# Fitting an antibody to a polar helix and an acidic loop

How can a binder grip a surface that water already serves well? This site, on the UBX domain of putative plant UBX domain-containing protein 15 from Arabidopsis thaliana, mixes polar and hydrophobic side chains along a helix flanked by acidic loops. Each polar group that a binder covers gives up water and needs a new partner.

Target sequence: DRSVVCSISVRFPNGRRKQRKFLKSEPVQLLWSFCYSHMDESDNKAFKLVQAIPGASKTLDYGAEASFDQYGIANSIISVT

Starting antibody Fv: VH: QVQLQESGPGLVKPSETLSLTCTVSGFSVSDNNWHWVRQAPGKGLEWLGVISTSGSTYYNTPFTSRLTISVDTSKNQFSLKLSSVTAADTAVYYCAREHRDYFDHWGQGTLVTVSS VL: EIVLTQSPDFQSVTPKEKVTITCRASQSLGVSLHWYQQKPDQSPKLLIKHVSQSVSGIPSRFSGSGSGTDFTLTINSLEAEDAATYYCQQHLFKSATFGQGTKLEIK

A model of the two together, with the target as the first chain:
Amino acid sequence: DRSVVCSISVRFPNGRRKQRKFLKSEPVQLLWSFCYSHMDESDNKAFKLVQAIPGASKTLDYGAEASFDQYGIANSIISVT
Amino acid sequence: QVQLQESGPGLVKPSETLSLTCTVSGFSVSDNNWHWVRQAPGKGLEWLGVISTSGSTYYNTPFTSRLTISVDTSKNQFSLKLSSVTAADTAVYYCAREHRDYFDHWGQGTLVTVSS
Amino acid sequence: EIVLTQSPDFQSVTPKEKVTITCRASQSLGVSLHWYQQKPDQSPKLLIKHVSQSVSGIPSRFSGSGSGTDFTLTINSLEAEDAATYYCQQHLFKSATFGQGTKLEIK
């Protein structure tokens, strides 16, 4: 069986938006590295990854070993705050 | 500018505890994750562990029973204790600052020799 | 545990030649793969971050490439000062791992 692809849309503080495809079976932590590589070099402050859910928001745990599917964020929009 | 400086005894007896301190200047120790890395003579870099901004620690598997990393915010320092040392623990010890997921600043390293 | 395997362990090289060093990971790293240079009796120095991104103060002859589990550091037109040991490093999760190192010597 082949892994199913999901798409994550990321909104950055500077207004940029990027989309990246991942395998649903890949660890969510790959999203963090993707975001790091797109952040301004001069920004030394920690940031959060936040999934916007209707009526709420969910902050993603750094360092989790769960896959995109297990964590429940496949095909999500994520904000860097 | 951020600078890191390792300090501690250069000679430690077998079975005793190796104790090192990294003094951080130009940046607050509470705002980053901090790592210890060592290098035995003629060998490669070996990651030892990290202390995070939350105070959580994570250690390389071979060291989980012997290694303690801690922070002293009043002195802007973080420290390493490695218990029950043997000659195999002889190495240059480096402290390093994590930026995002890479190490952007390193101390100059300090040689610790384990010998009777 | 994520293991990084570098190739070659050692290479004797001629100035002005192109040099490639490879790093293979035991699992996919995305972009969490970085390269460091260590000259004799010195601390490691960050050379390339996130697979292929340049670092301020590093000569443009150094470049990185790769994806997934296979990564390469390239030195275009090697200079004598590039004699050093090179390490790849991953930091995908809470722990980090270094490759075993590749030592370059100049003929």
């Amino acid at each position: 069986d082949r892994s199913v692809v999901c798409s994550i849309s990321v909104r950055f503080p500077n207004g940029r938006r990027k989309q990246r495809k991942f395998l649903k079976s890949e660890p969510v932590q790959l999203l963090w590295s993707f975001c790091y590589s797109h952040m301004d070099e001069s920004d030394n402050k920690a940031f959060k990854l936040v999934q916007a859910i209707p009526g709420a928001s969910k902050t993603l745990d750094y360092g989790a070993e769960a896959s995109f599917d297990q964590y429940g964020i496949a095909n999500s929009i994520i904000s860097v705050t | 500018q951020v600078q890191l400086q390792e300090s501690g005894p250069g000679l430690v007896k077998p079975s005793e505890t190796l104790s090192l301190t990294c003094t951080v200047s130009g940046f607050s120790v509470s705002d980053n994750n901090w790592h210890w890395v060592r290098q035995a003579p003629g060998k490669g870099l070996e990651w030892l562990g990290v202390i995070s901004t939350s105070g959580s620690t994570y250690y390389n598997t071979p060291f989980t029973s012997r290694l303690t990393i801690s922070v002293d915010t009043s002195k802007n320092q973080f420290s390493l204790k490695l218990s029950s040392v043997t000659a195999a623990d002889t190495a240059v010890y480096y402290c390093a600052r994590e930026h995002r997921d890479y190490f952007d600043h390193w101390g100059q390293g300090t040689l610790v020799t384990v010998s009777s | 545990e994520i293991v990084l395997t570098q190739s070659p362990d050692f290479q004797s090289v001629t100035p002005k030649e192109k040099v490639t060093i490879t790093c293979r990971a035991s699992q996919s790293l995305g972009v969490s793969l970085h390269w460091y240079q260590q000259k004799p009796d010195q601390s490691p120095k960050l050379l390339i971050k996130h697979v292929s991104q340049s670092v301020s103060g590093i000569p443009s002859r150094f470049s990185g490439s790769g994806s997934g589990t296979d990564f390469t550091l390239t030195i275009n037109s090697l200079e004598a000062e590039d004699a050093a040991t090179y390490y790849c490093q991953q930091h995908l999760f809470k722990s980090a791992t270094f490759g075993q190192g590749t030592k370059l010597e100049i003929k």

All structures and binding outcomes here are computed predictions, and none comes from an assay. The prefixes H: and L: mark the binder's heavy and light chains, and unprefixed residues belong to the target. Numbering is sequential along each chain. Each design is built on and compared with the current lead, initially the starting antibody.

## Design 1: H:D101L

Leucine replaces H:D101, a CDR-H3 aspartate that rests against Y36 on the target helix. What verdict would you give this mutation?

Result: Unfavourable; predicted binding goes down, and the lead stands. No reliable bound arrangement emerges, so contacts cannot explain the loss.

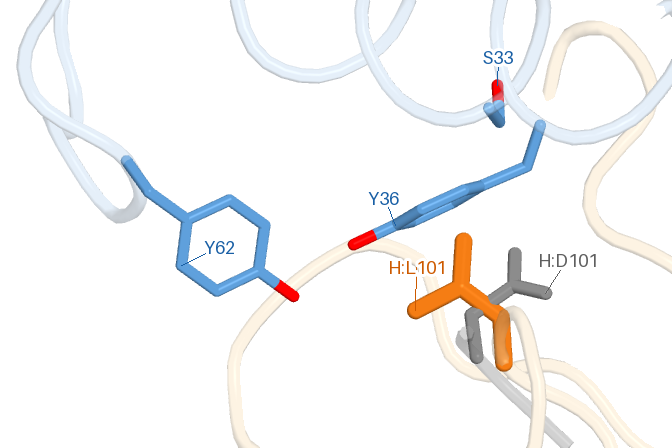
H:D101L beside target S33, Y36 and Y62, with the old side chain gray, the new one orange and target residues blue. Throughout, dashed lines are the polar contacts of just the one model drawn; the discussion ignores those that don't recur across predictions.

## Design 2: L:F93K

In CDR-L3, L:F93 lies against P27, Q29 and E65. Is changing it to lysine deleterious to binding?

Result: Yes, it is predicted to be deleterious and is dropped. The lysine keeps contact with Q29 and forms a salt bridge with E65, but leaves P27. Elsewhere, H:D31 gains a salt bridge with K45, while H:R100 loses hydrogen bonds to the Y36 and M39 backbone. The new charge pairs apparently fail to repay the loss of those bonds and the ring's packing.

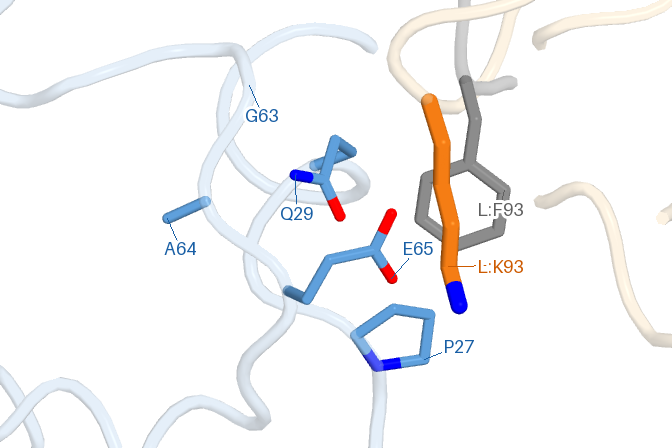
L:F93K with target P27, Q29, G63, A64 and E65.

## Design 3: L:K49N

The framework residue L:K49 forms a salt bridge with E41. Can you tell whether asparagine here damages the interface?

Result: Yes, predicted binding suffers, so lysine stays. The bound arrangement is uncertain, but a shorter, neutral side chain cannot supply the salt bridge, which plausibly accounts for the loss.

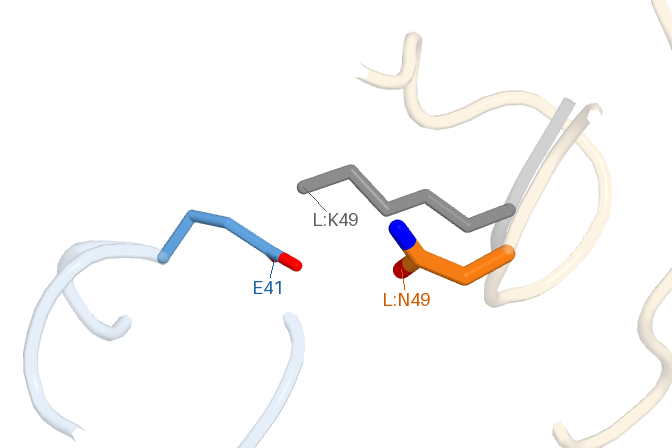
L:K49N with target E41.

## Design 4: L:H50N and L:F93M

Asparagine replaces L:H50, which touches Y36 and S37 from CDR-L2. Methionine replaces L:F93, which touches P27, Q29 and E65. How would you judge the pair?

Result: Very unfavourable; predicted binding falls sharply, and neither mutation is kept. The model yields no dependable complex. Removing flat aromatic surfaces may cost packing, though neither change can be blamed alone.

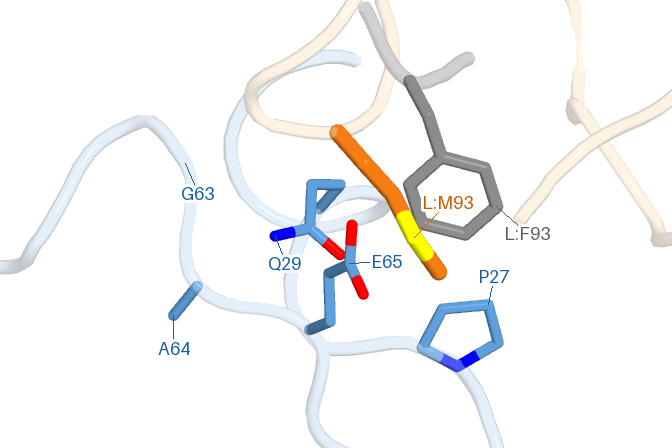
L:F93M with target P27, Q29, G63, A64 and E65.

## Design 5: L:S32N

In CDR-L1, L:S32 only grazes S33 on the helix. Is asparagine at this position deleterious?

Result: No, it is predicted to be advantageous, and this design becomes the current lead. L:N32 hydrogen-bonds to S33, probably because its amide reaches farther than the serine hydroxyl. H:D101 also gains a hydrogen bond to S33, L:S28 meets E26, and the backbone bond to Q29 passes from L:L92 to L:F93.

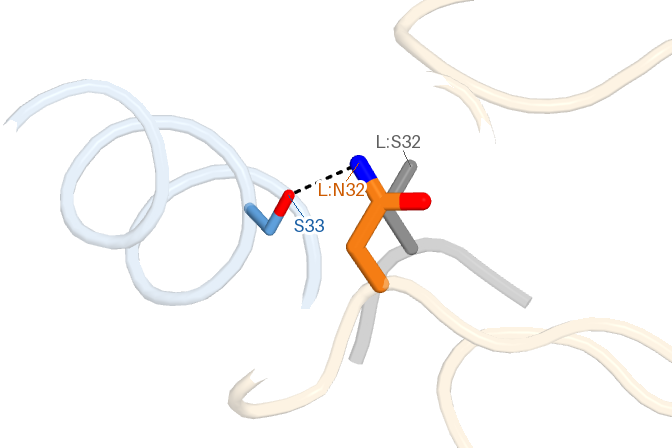
L:S32N with target S33.

## Design 6: H:H99R and L:V55A

Arginine replaces H:H99, a CDR-H3 residue in faint contact with E41, D43 and N44. Alanine replaces L:V55 in CDR-L2, which has no lasting target contact. Do these mutations damage the interface?

Result: No, predicted binding benefits greatly, and both join L:S32N in the current lead. H:R99 hydrogen-bonds to N44 and to the backbone of E41 and D43, while the Q29 bond returns to L:L92. L:A55 still makes no steady contact. A long, positive hydrogen-bond donor suits this acidic loop and offers a likely explanation, but the effects of the two mutations are not separated.

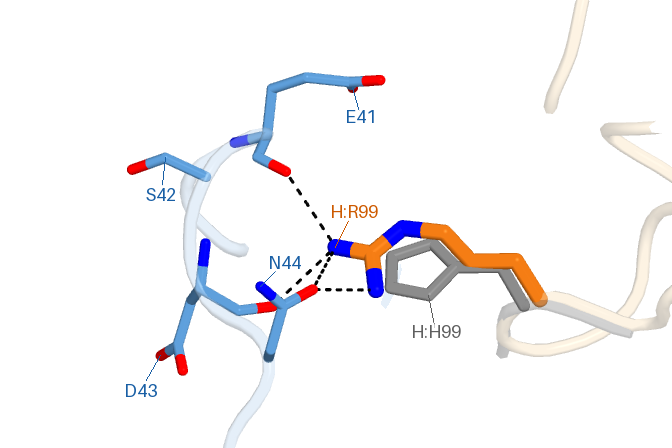
H:H99R with target E41, S42, D43 and N44.

## Design 7: L:V31T

L:V31 in CDR-L1 sits against S33. Threonine keeps its branched shape but trades a methyl group for a hydroxyl. What is your verdict?

Result: Strongly unfavourable; computed binding drops steeply, and valine stays. Threonine holds no steady target contact, and the antibody shifts position. H:F27 and H:D31 now meet K45, while H:D101 loses S33 and Y36 and H:R100 loses its bond to D43. A small nonpolar contact here may help seat the whole binder.

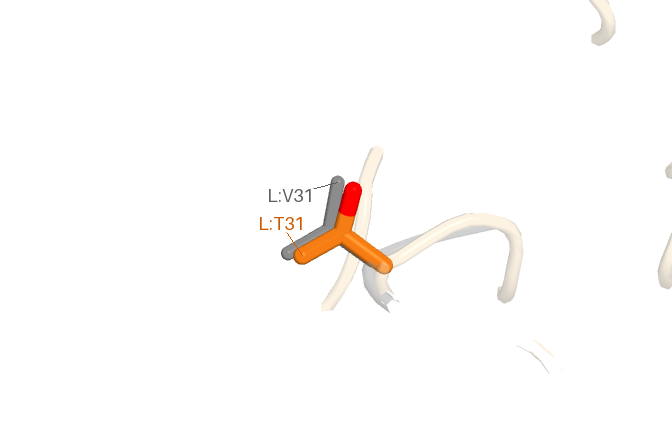
L:V31T, with the old binder superimposed on the new pose.

## Design 8: H:D101L and L:H91N

H:D101, which now hydrogen-bonds to S33 and touches Y36, becomes leucine. L:H91 in CDR-L3, with no regular target contact, becomes asparagine. Is the combination deleterious?

Result: Yes, severely so in the prediction, and the lead is unchanged. Leucine touches S33 and Y36 but cannot make the side-chain hydrogen bond, and L:N91 merely brushes Y62. L:F93 and L:K94 also engage Y62, while the bonds from L:N32 to S33 and from L:L92 to Q29 disappear. Depriving S33 of polar partners may be costly, although either mutation could contribute.

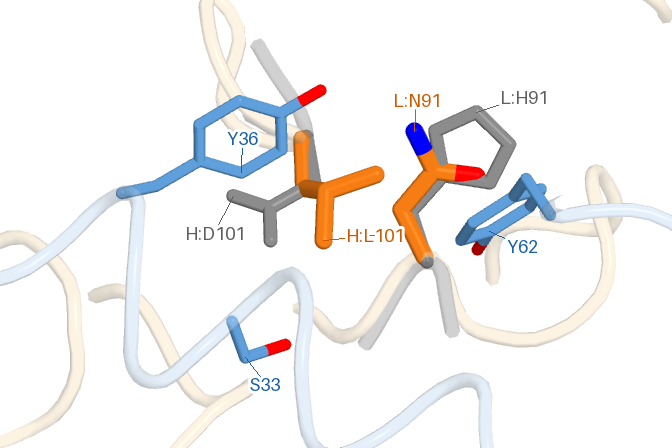
H:D101L and L:H91N with target S33, Y36 and Y62.

## Design 9: H:R100E and L:L92F

Glutamate replaces H:R100 in CDR-H3, which leans on Y36 and bonds to the D40 and D43 backbone. Phenylalanine replaces L:L92 in CDR-L3, which touches Q29 and L30 and bonds to Q29 through its own backbone. Would you expect damage to the interface?

Result: Yes, predicted binding suffers badly, and both are discarded. The binder cannot be placed with confidence. Glutamate probably repels the acidic loop and cannot donate to backbone carbonyls, while the larger ring may add a cost of its own.

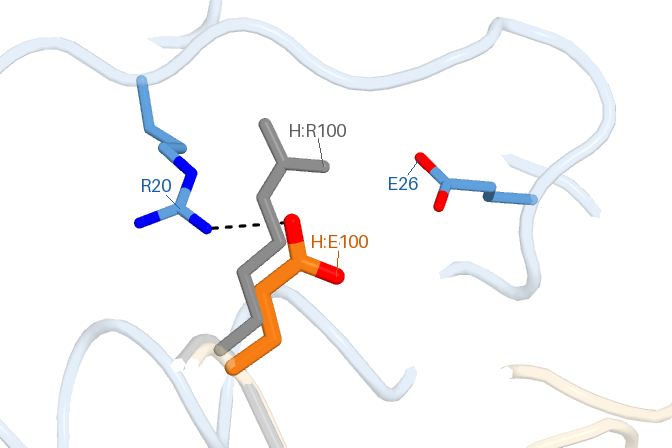
H:R100E with target R20 and E26, the old binder superimposed on the new pose.

## Design 10: H:R100L and L:Q53T

Leucine replaces H:R100, the partner of Y36, D40 and D43. Threonine replaces L:Q53 in CDR-L2, which touches S37 and bonds to its backbone. What verdict does this pair earn?

Result: Very unfavourable; modelled binding is far weaker, so the lead stands. Leucine keeps the Y36 contact without the backbone bonds, and threonine loses hold of S37. H:R99 picks up a bond to the D40 backbone, evidently too little to compensate. Both mutations remove long hydrogen-bond donors, and either loss could matter.

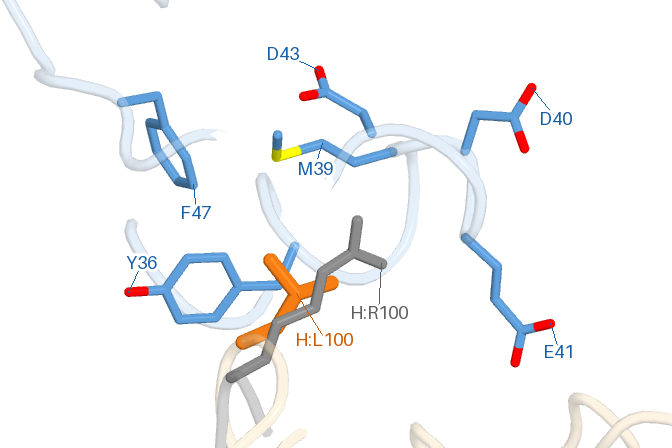
H:R100L with target Y36, M39, D40, E41, D43 and F47.

## Design 11: L:S28M

In CDR-L1, L:S28 touches E26 and hydrogen-bonds to it. Is methionine here deleterious?

Result: Yes, predicted binding weakens, and serine is retained. Methionine only skims E26 and L30. It seems to give up a hydroxyl suited to the carboxylate without finding much packing in return.

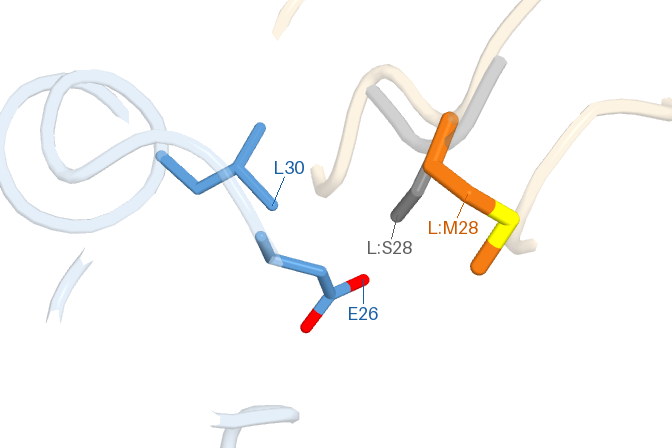
L:S28M with target E26 and L30.

## Design 12: H:D101L

In the current lead, H:D101 bonds to S33 and rests on Y36. Does leucine, as the only change to this lead, damage the interface?

Result: Yes, predicted binding suffers greatly, and aspartate stays. Leucine contacts Y36 and Y62, but the S33 bond is gone, as are light-chain contacts with E26 and E65 and the L:L92 bond to Q29. Every design with this leucine fares worse than its lead, suggesting that the position needs aspartate's polarity more than added hydrophobic surface.

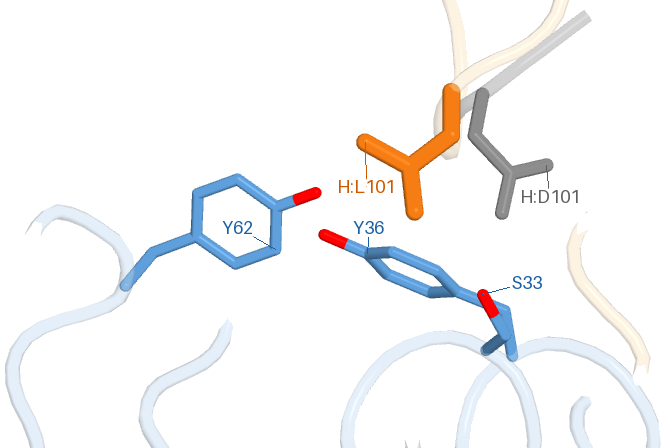
H:D101L with target S33, Y36 and Y62.

## Design 13: H:S54D

H:S54 in CDR-H2 makes no persistent contact with the target. How would you judge a change to aspartate?

Result: Favourable; predicted binding goes up, and the mutation enters the current lead. Aspartate makes no persistent contact either, so the contacts do not explain the gain.

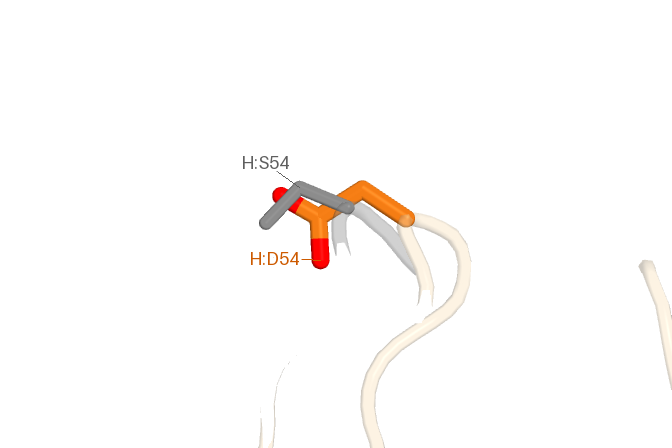
A close view of H:S54D.

## Design 14: H:R100N

In this lead, H:R100 lies against Y36 and M39 and hydrogen-bonds to the backbone of Y36, M39, D40 and D43. Is asparagine here deleterious?

Result: Yes, the predicted loss is large, and arginine stays. Asparagine touches Y36 and bonds to N44 through its own backbone, but arginine's network vanishes. H:R99 also loses its bonds to D43 and N44, though H:Y102 gains one to E41. Together with the glutamate and leucine designs, this suggests a need for arginine's combination of reach, positive charge and donor groups.

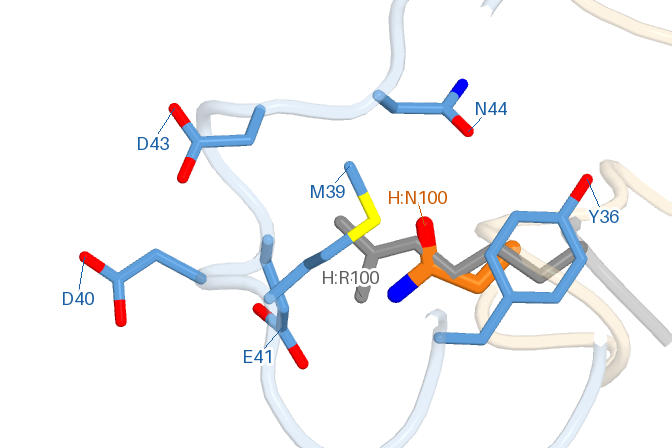
H:R100N with target Y36, M39, D40, E41, D43 and N44.

## The final lead: L:S32N, H:H99R, L:V55A and H:S54D

Design 13 is the best overall. It is predicted to bind far better than the starting antibody, and its interface is modelled with confidence.

Final sequence: VH: QVQLQESGPGLVKPSETLSLTCTVSGFSVSDNNWHWVRQAPGKGLEWLGVISTDGSTYYNTPFTSRLTISVDTSKNQFSLKLSSVTAADTAVYYCARERRDYFDHWGQGTLVTVSS VL: EIVLTQSPDFQSVTPKEKVTITCRASQSLGVNLHWYQQKPDQSPKLLIKHVSQSASGIPSRFSGSGSGTDFTLTINSLEAEDAATYYCQQHLFKSATFGQGTKLEIK

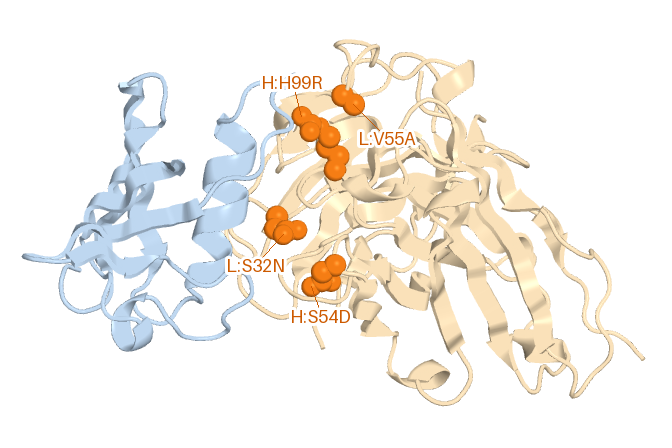
The whole final complex, with the target pale blue, the binder pale orange and side chains that differ from the start shown as orange spheres.

## What this target wants from a binder

At the helix end and the acidic loop beyond it, the predictions favour long, positive hydrogen-bond donors. H:R100 and H:R99 engage the target backbone, and L:K49 pairs with E41. The evidence for H:R99 is shared with L:V55A.

Along the helix, they favour polar partners for S33, namely L:N32 and H:D101, beside the nonpolar L:V31. At the helix's other end, they prefer the hydroxyl of L:S28 at E26 and the ring of L:F93 against P27, Q29 and E65. L:H50, L:Q53 and L:L92 complete the interface, though each is altered only alongside another mutation. H:S54D is favoured without an evident contact.

The predictions argue against shortening or neutralising H:R100 or L:K49, putting hydrophobic side chains at H:D101 or L:S28, making L:V31 polar, or trading the L:F93 ring for a salt bridge.